Engineer: The target is a MutT/NUDIX family protein: MTVPRVGCGAAILREGKLLLVQRRRNPEAHHWGLPGGKVDPFETVPAAVAREIQEEIGLSITPQTLLCVVDQIDQAQGQHWVAPVYLVEEWRGEPTVQEPEALAAVGWFALDALPAPLTEATQQALRALAERRACLQNQRQKG

The starting minibinder is: HRVPTPEDEEEDRRFLEEAWEDYAELLVAILQEVQANGNSAATRERAAQAIQDLDDAQLARVRDYFRRKYR

Analyst: All the structures and binding effects here are predictions, not measurements.

Engineer: The first variant changes binder Glu25 to Trp and Asp55 to Leu. Glu25 grazes target Pro4, while Asp55 rests on target Thr44 and hydrogen-bonds to the Val45 backbone. What happens?

Analyst: It ranks worse than the starting design, which remains our reference. No reliable binding geometry emerges. Leucine cannot make aspartate's hydrogen bond, but either mutation could be responsible.

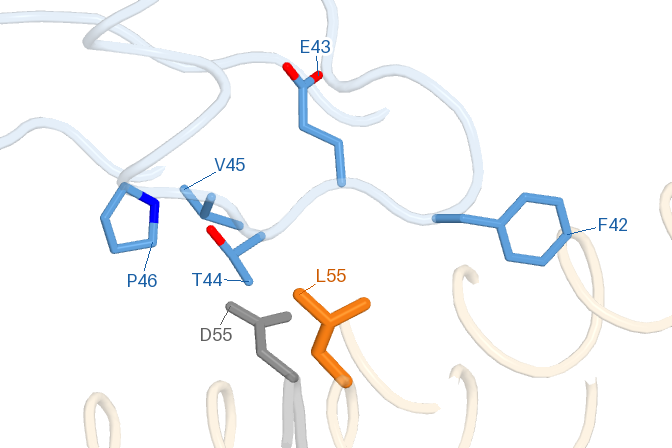
Binder Asp55 to Leu is shown near target Thr44 and Val45, with the old side chain gray, the new one orange and target residues blue. The close-ups each come from a single predicted structure, whose polar contacts are dashed; the text follows the consensus of the predictions, so the two can differ.

Engineer: What about binder Asp55 to Ser, together with Val28 to Ile? Val28, on the first helix, touches target Pro4.

Analyst: This ranks better and becomes the reference. Ile28 reaches target Val6, and Ser55 meets target Thr44 and Pro46. Binder Tyr23 gains contact with target Thr44 and a hydrogen bond to the Val45 backbone. Binder Trp20 picks up target Glu43, while binder Gln58 and Val62 leave target Phe42. The helices seem to settle differently, though neither mutation can take sole credit.

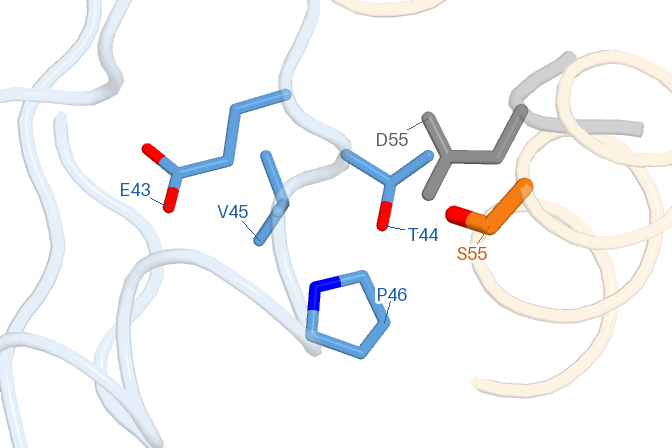
Binder Asp55 to Ser appears beside target Thr44, Val45 and Pro46.

Engineer: Binder Trp20 now lies against Phe42 and Glu43 in a target loop. How does Trp20 to Arg fare?

Analyst: It is expected to be a far weaker binder, and its placement is uncertain. Flexible, charged arginine probably cannot replace the broad ring against that loop.

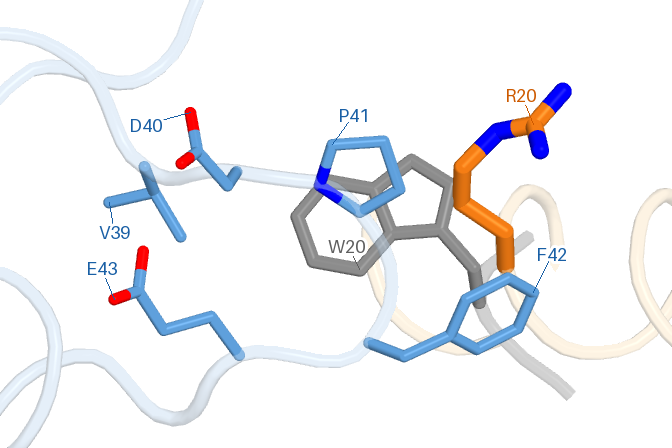
Binder Trp20 to Arg is drawn with target Pro41, Phe42 and Glu43.

Engineer: And binder Leu27 to Phe? That first-helix leucine contacts target Val6 and Val45.

Analyst: The variant ranks worse, with no dependable pose. A rigid ring may be too bulky between those valines.

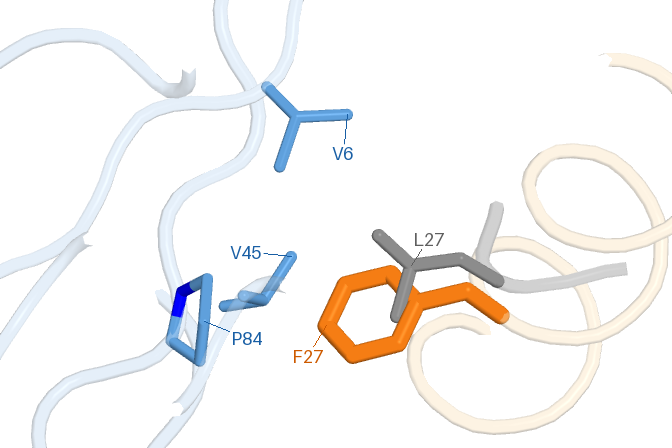
Binder Leu27 to Phe appears with target Val6, Val45 and Pro84.

Engineer: What does binder Trp20 to Tyr do, at the contact with target Phe42 and Glu43?

Analyst: It is predicted to destabilize the complex greatly, leaving the new contacts unresolved. Since arginine also fares badly, the position likely needs tryptophan's size and shape, which a smaller aromatic ring lacks.

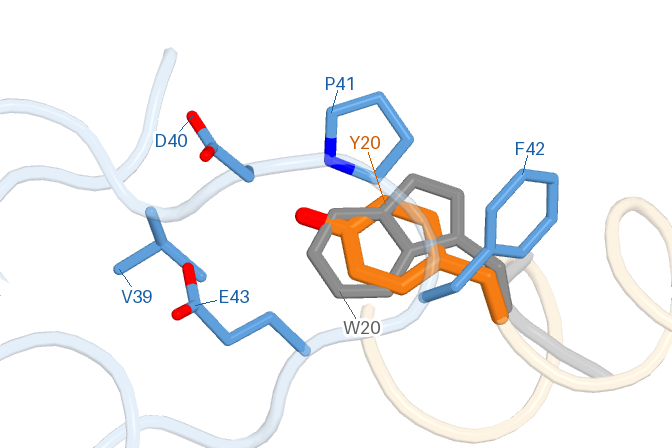
Binder Trp20 to Tyr is overlaid on the reference pose near target Pro41, Phe42 and Glu43.

Engineer: Binder Thr43, on the second helix, has no steady target contact. How about Thr43 to Val?

Analyst: That ranks worse and cannot be placed reliably. Valine swaps a hydroxyl for a methyl, but the contacts don't explain the result.

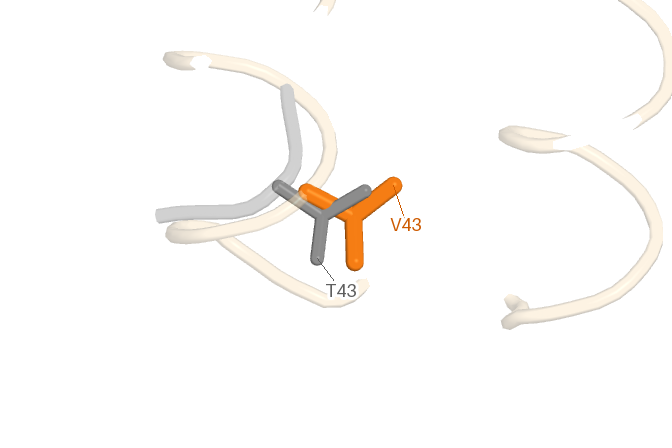
Binder Thr43 to Val is shown with no target residue close enough to draw.

Engineer: Take binder Tyr23 to Arg. The tyrosine touches target Thr44 and hydrogen-bonds to the Val45 backbone.

Analyst: A weaker binder is expected, with no clear arrangement on the target. Arginine can donate hydrogen bonds, but perhaps it takes a rigid ring to hold the polar group in place.

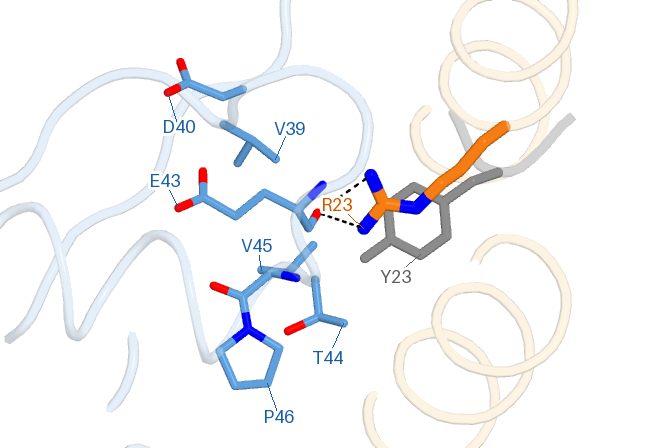
Binder Tyr23 to Arg is drawn near target Glu43, Thr44 and Val45.

Engineer: Binder Leu31 sits against Val69, Val82 and Pro84 on the target's strands. What comes of Leu31 to Ile?

Analyst: It ranks far worse, and its pose is in doubt. The two side chains are equal in size, so branching next to the backbone may spoil a close fit.

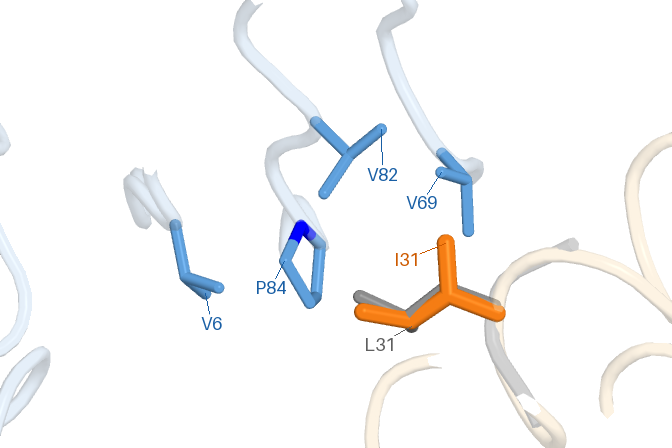
Binder Leu31 to Ile appears among target Val69, Val82 and Pro84.

Engineer: And binder Gln52 to Leu, on the second helix, where glutamine only brushes target Pro46?

Analyst: The mutation is predicted to destabilize the complex. There is no trustworthy placement for the more hydrophobic leucine, and so marginal a contact offers little explanation.

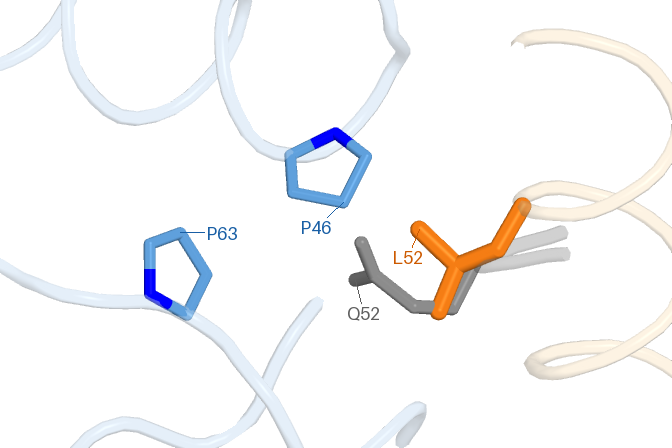
Binder Gln52 to Leu is shown with target Pro46 and Pro63.

Engineer: Suppose binder Tyr23 to Gln comes with Val34 to Leu. Tyr23 engages target Thr44 and the Val45 backbone, while Val34 touches target Val69.

Analyst: Together they rank far worse, without a well-defined complex. Losing the tyrosine ring is a plausible cause, but extra bulk at binder position 34 could also contribute.

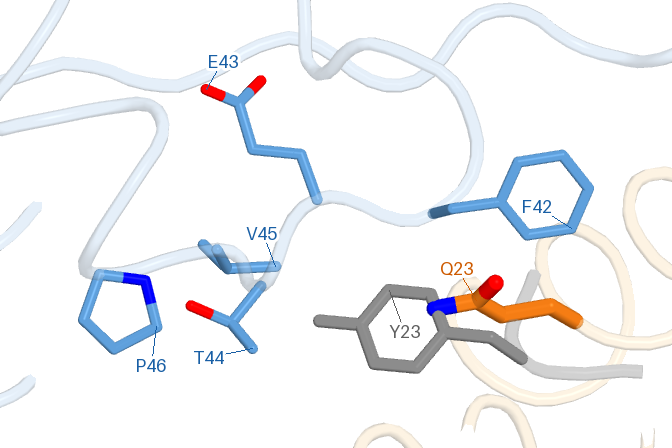
Binder Tyr23 to Gln appears beside target Thr44 and Val45.

Engineer: How about binder Leu31 to Tyr, where leucine meets target Val69, Val82 and Pro84?

Analyst: Expect a much weaker binder, whose contacts remain uncertain. Tyrosine brings bulk and a hydroxyl to a nonpolar patch. Taken with isoleucine, this suggests that leucine's particular shape matters.

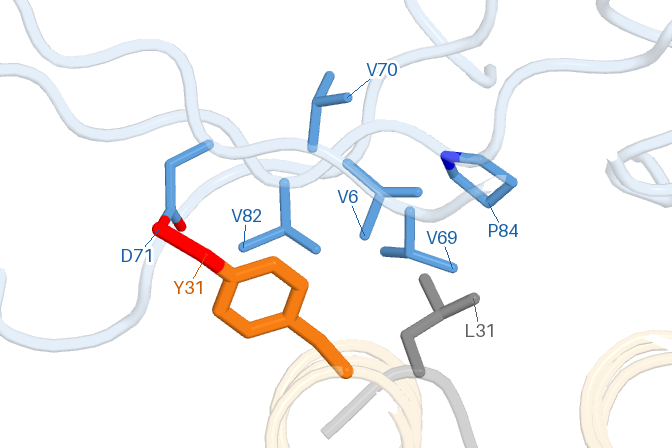
Binder Leu31 to Tyr is drawn with target Val69, Asp71, Val82 and Pro84.

Engineer: What if binder Glu17 to Arg accompanies Trp20 to Tyr? Glu17 skims target Phe42, and Trp20 lies on target Phe42 and Glu43.

Analyst: The pair ranks far worse and has no convincing pose. Tyr20 alone does similarly, so the charge reversal shows no sign of compensating for the missing tryptophan.

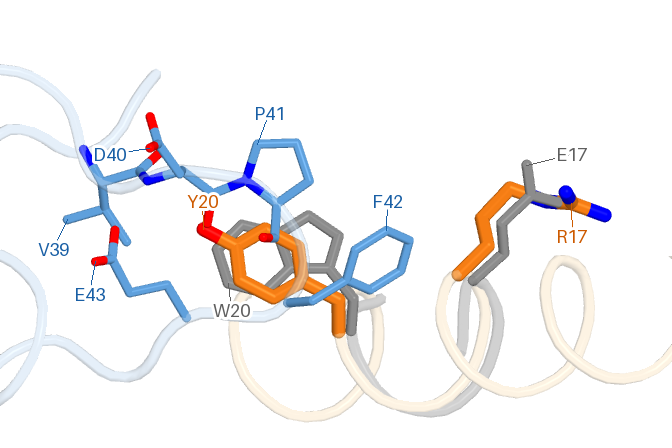
Binder Glu17 to Arg and Trp20 to Tyr are overlaid on the reference pose near target Phe42 and Glu43.

Engineer: Binder Gln58, on the second helix, has no lasting target contact in the reference. What does Gln58 to Tyr do?

Analyst: It is predicted to stabilize the complex, and the variant becomes the reference. Tyr58 rests against target Thr44. Its ring probably offers that loop a broader, firmer surface than glutamine does.

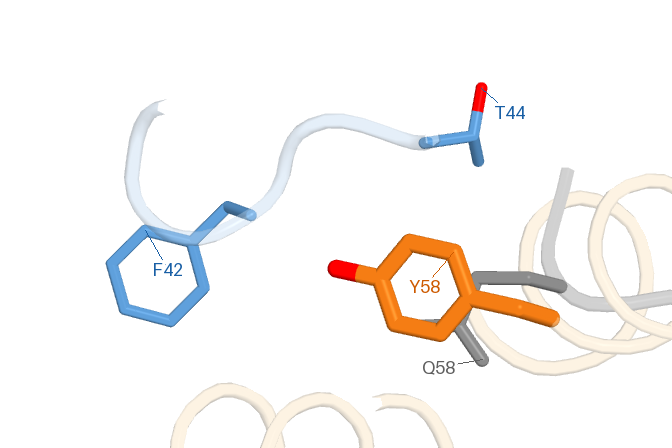
Binder Gln58 to Tyr appears with target Phe42 and Thr44.

Engineer: Consider binder Tyr23 to Leu with Ile51 to Tyr. Tyr23 contacts target Thr44 and the Val45 backbone, and Ile51 touches Val45 and Pro46 on a target helix.

Analyst: This is expected to be a far weaker binder, and its position is unresolved. Leucine cannot supply Tyr23's hydrogen bond, and Tyr51 may crowd the target helix, but the effects cannot be separated.

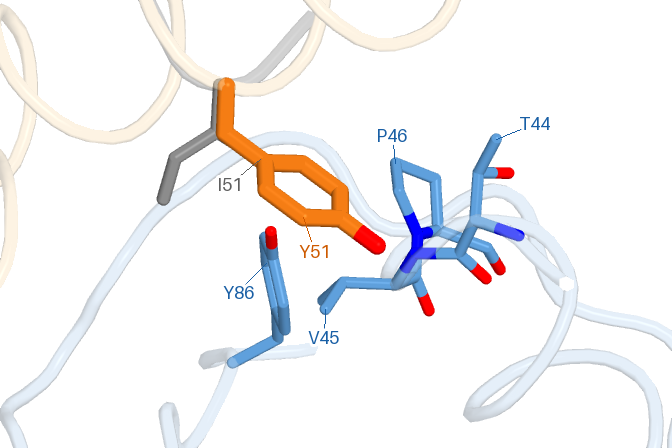
Binder Ile51 to Tyr is overlaid on the reference pose near target Val45, Pro46 and Tyr86.

Engineer: And binder Gln35 to Leu? This first-helix glutamine lies against target Val69 and Asp71.

Analyst: It ranks far better and is carried forward as the reference. Leu35 keeps both contacts, while binder Asn39 now touches target Cys68 and hydrogen-bonds to the Val69 backbone. Leucine likely extends the hydrophobic face formed by binder Leu31 and Val34, which may help the following loop settle against the target strand.

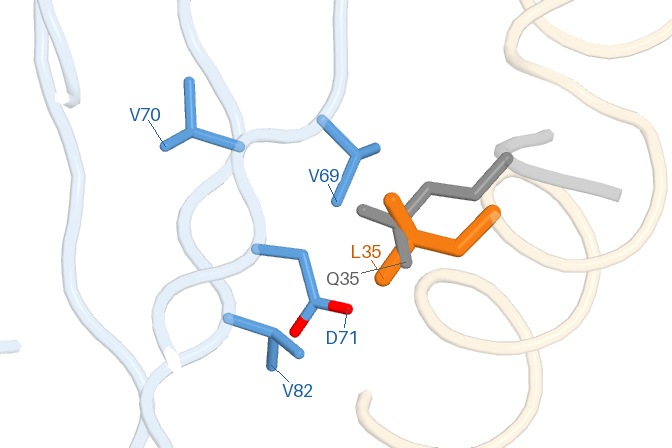
Binder Gln35 to Leu is shown beside target Val69, Asp71 and Val82.

Engineer: What about binder Asn39 to Gln, in that loop contacting target Cys68 and the Val69 backbone?

Analyst: It ranks about the same, so the reference keeps Asn39. Gln39 preserves those interactions and adds packing against target Val69, while binder Ser55 loses target Pro46. Either amide appears able to make the hydrogen bond.

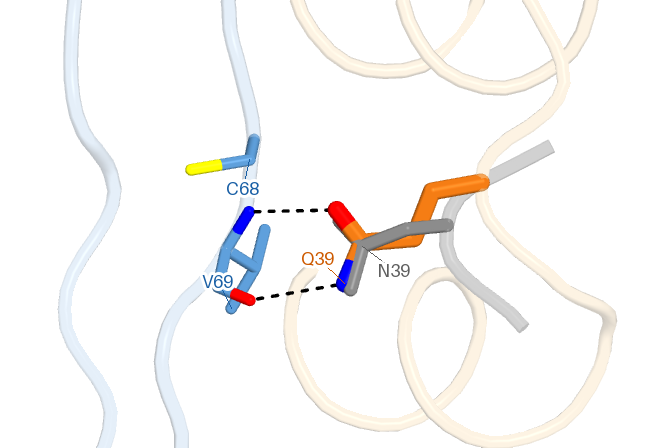
Binder Asn39 to Gln is drawn with target Cys68 and Val69.

Engineer: Which design is best overall?

Analyst: The one carrying Val28 to Ile, Gln35 to Leu, Asp55 to Ser and Gln58 to Tyr. It ranks far better than the start, and its interface is predicted with confidence: HRVPTPEDEEEDRRFLEEAWEDYAELLIAILQEVLANGNSAATRERAAQAIQDLSDAYLARVRDYFRRKYR

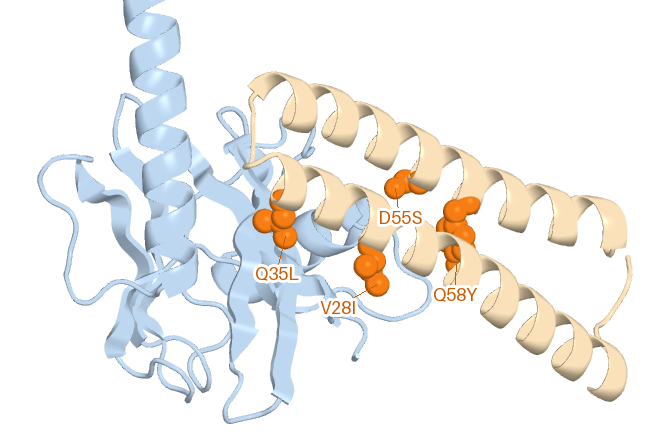
The whole final complex shows the target in pale blue and the binder in pale orange, with side chains that differ from the start as orange spheres.

Engineer: What does this target want from a binder?

Analyst: The predictions favor a closely fitted aliphatic face along the first helix. Binder Leu27 and Ile28 together cover target Pro4, Val6 and Val45, and binder Leu31, Val34 and Leu35 gather around target Val69. Along the target's Pro41 to Thr44 loop, they favor aromatic rings: binder Trp20, Tyr23 and Tyr58. Near target Pro46, the best design uses hydrophobic Ile51 and small Ser55, though neither position is changed in isolation.

Polar groups reach the target's backbone in the model, with binder Tyr23 bonding to target Val45, an amide at binder position 39 to target Val69, and binder Arg44 to target Leu67.

In the binder, the predictions argue against replacing Trp20 or Tyr23, putting aromatic rings at positions 27 or 31, or shifting the branch point of Leu31. They favor added hydrophobicity at position 35, which already lies against the target, but not at positions 43 or 52, which make little or no contact.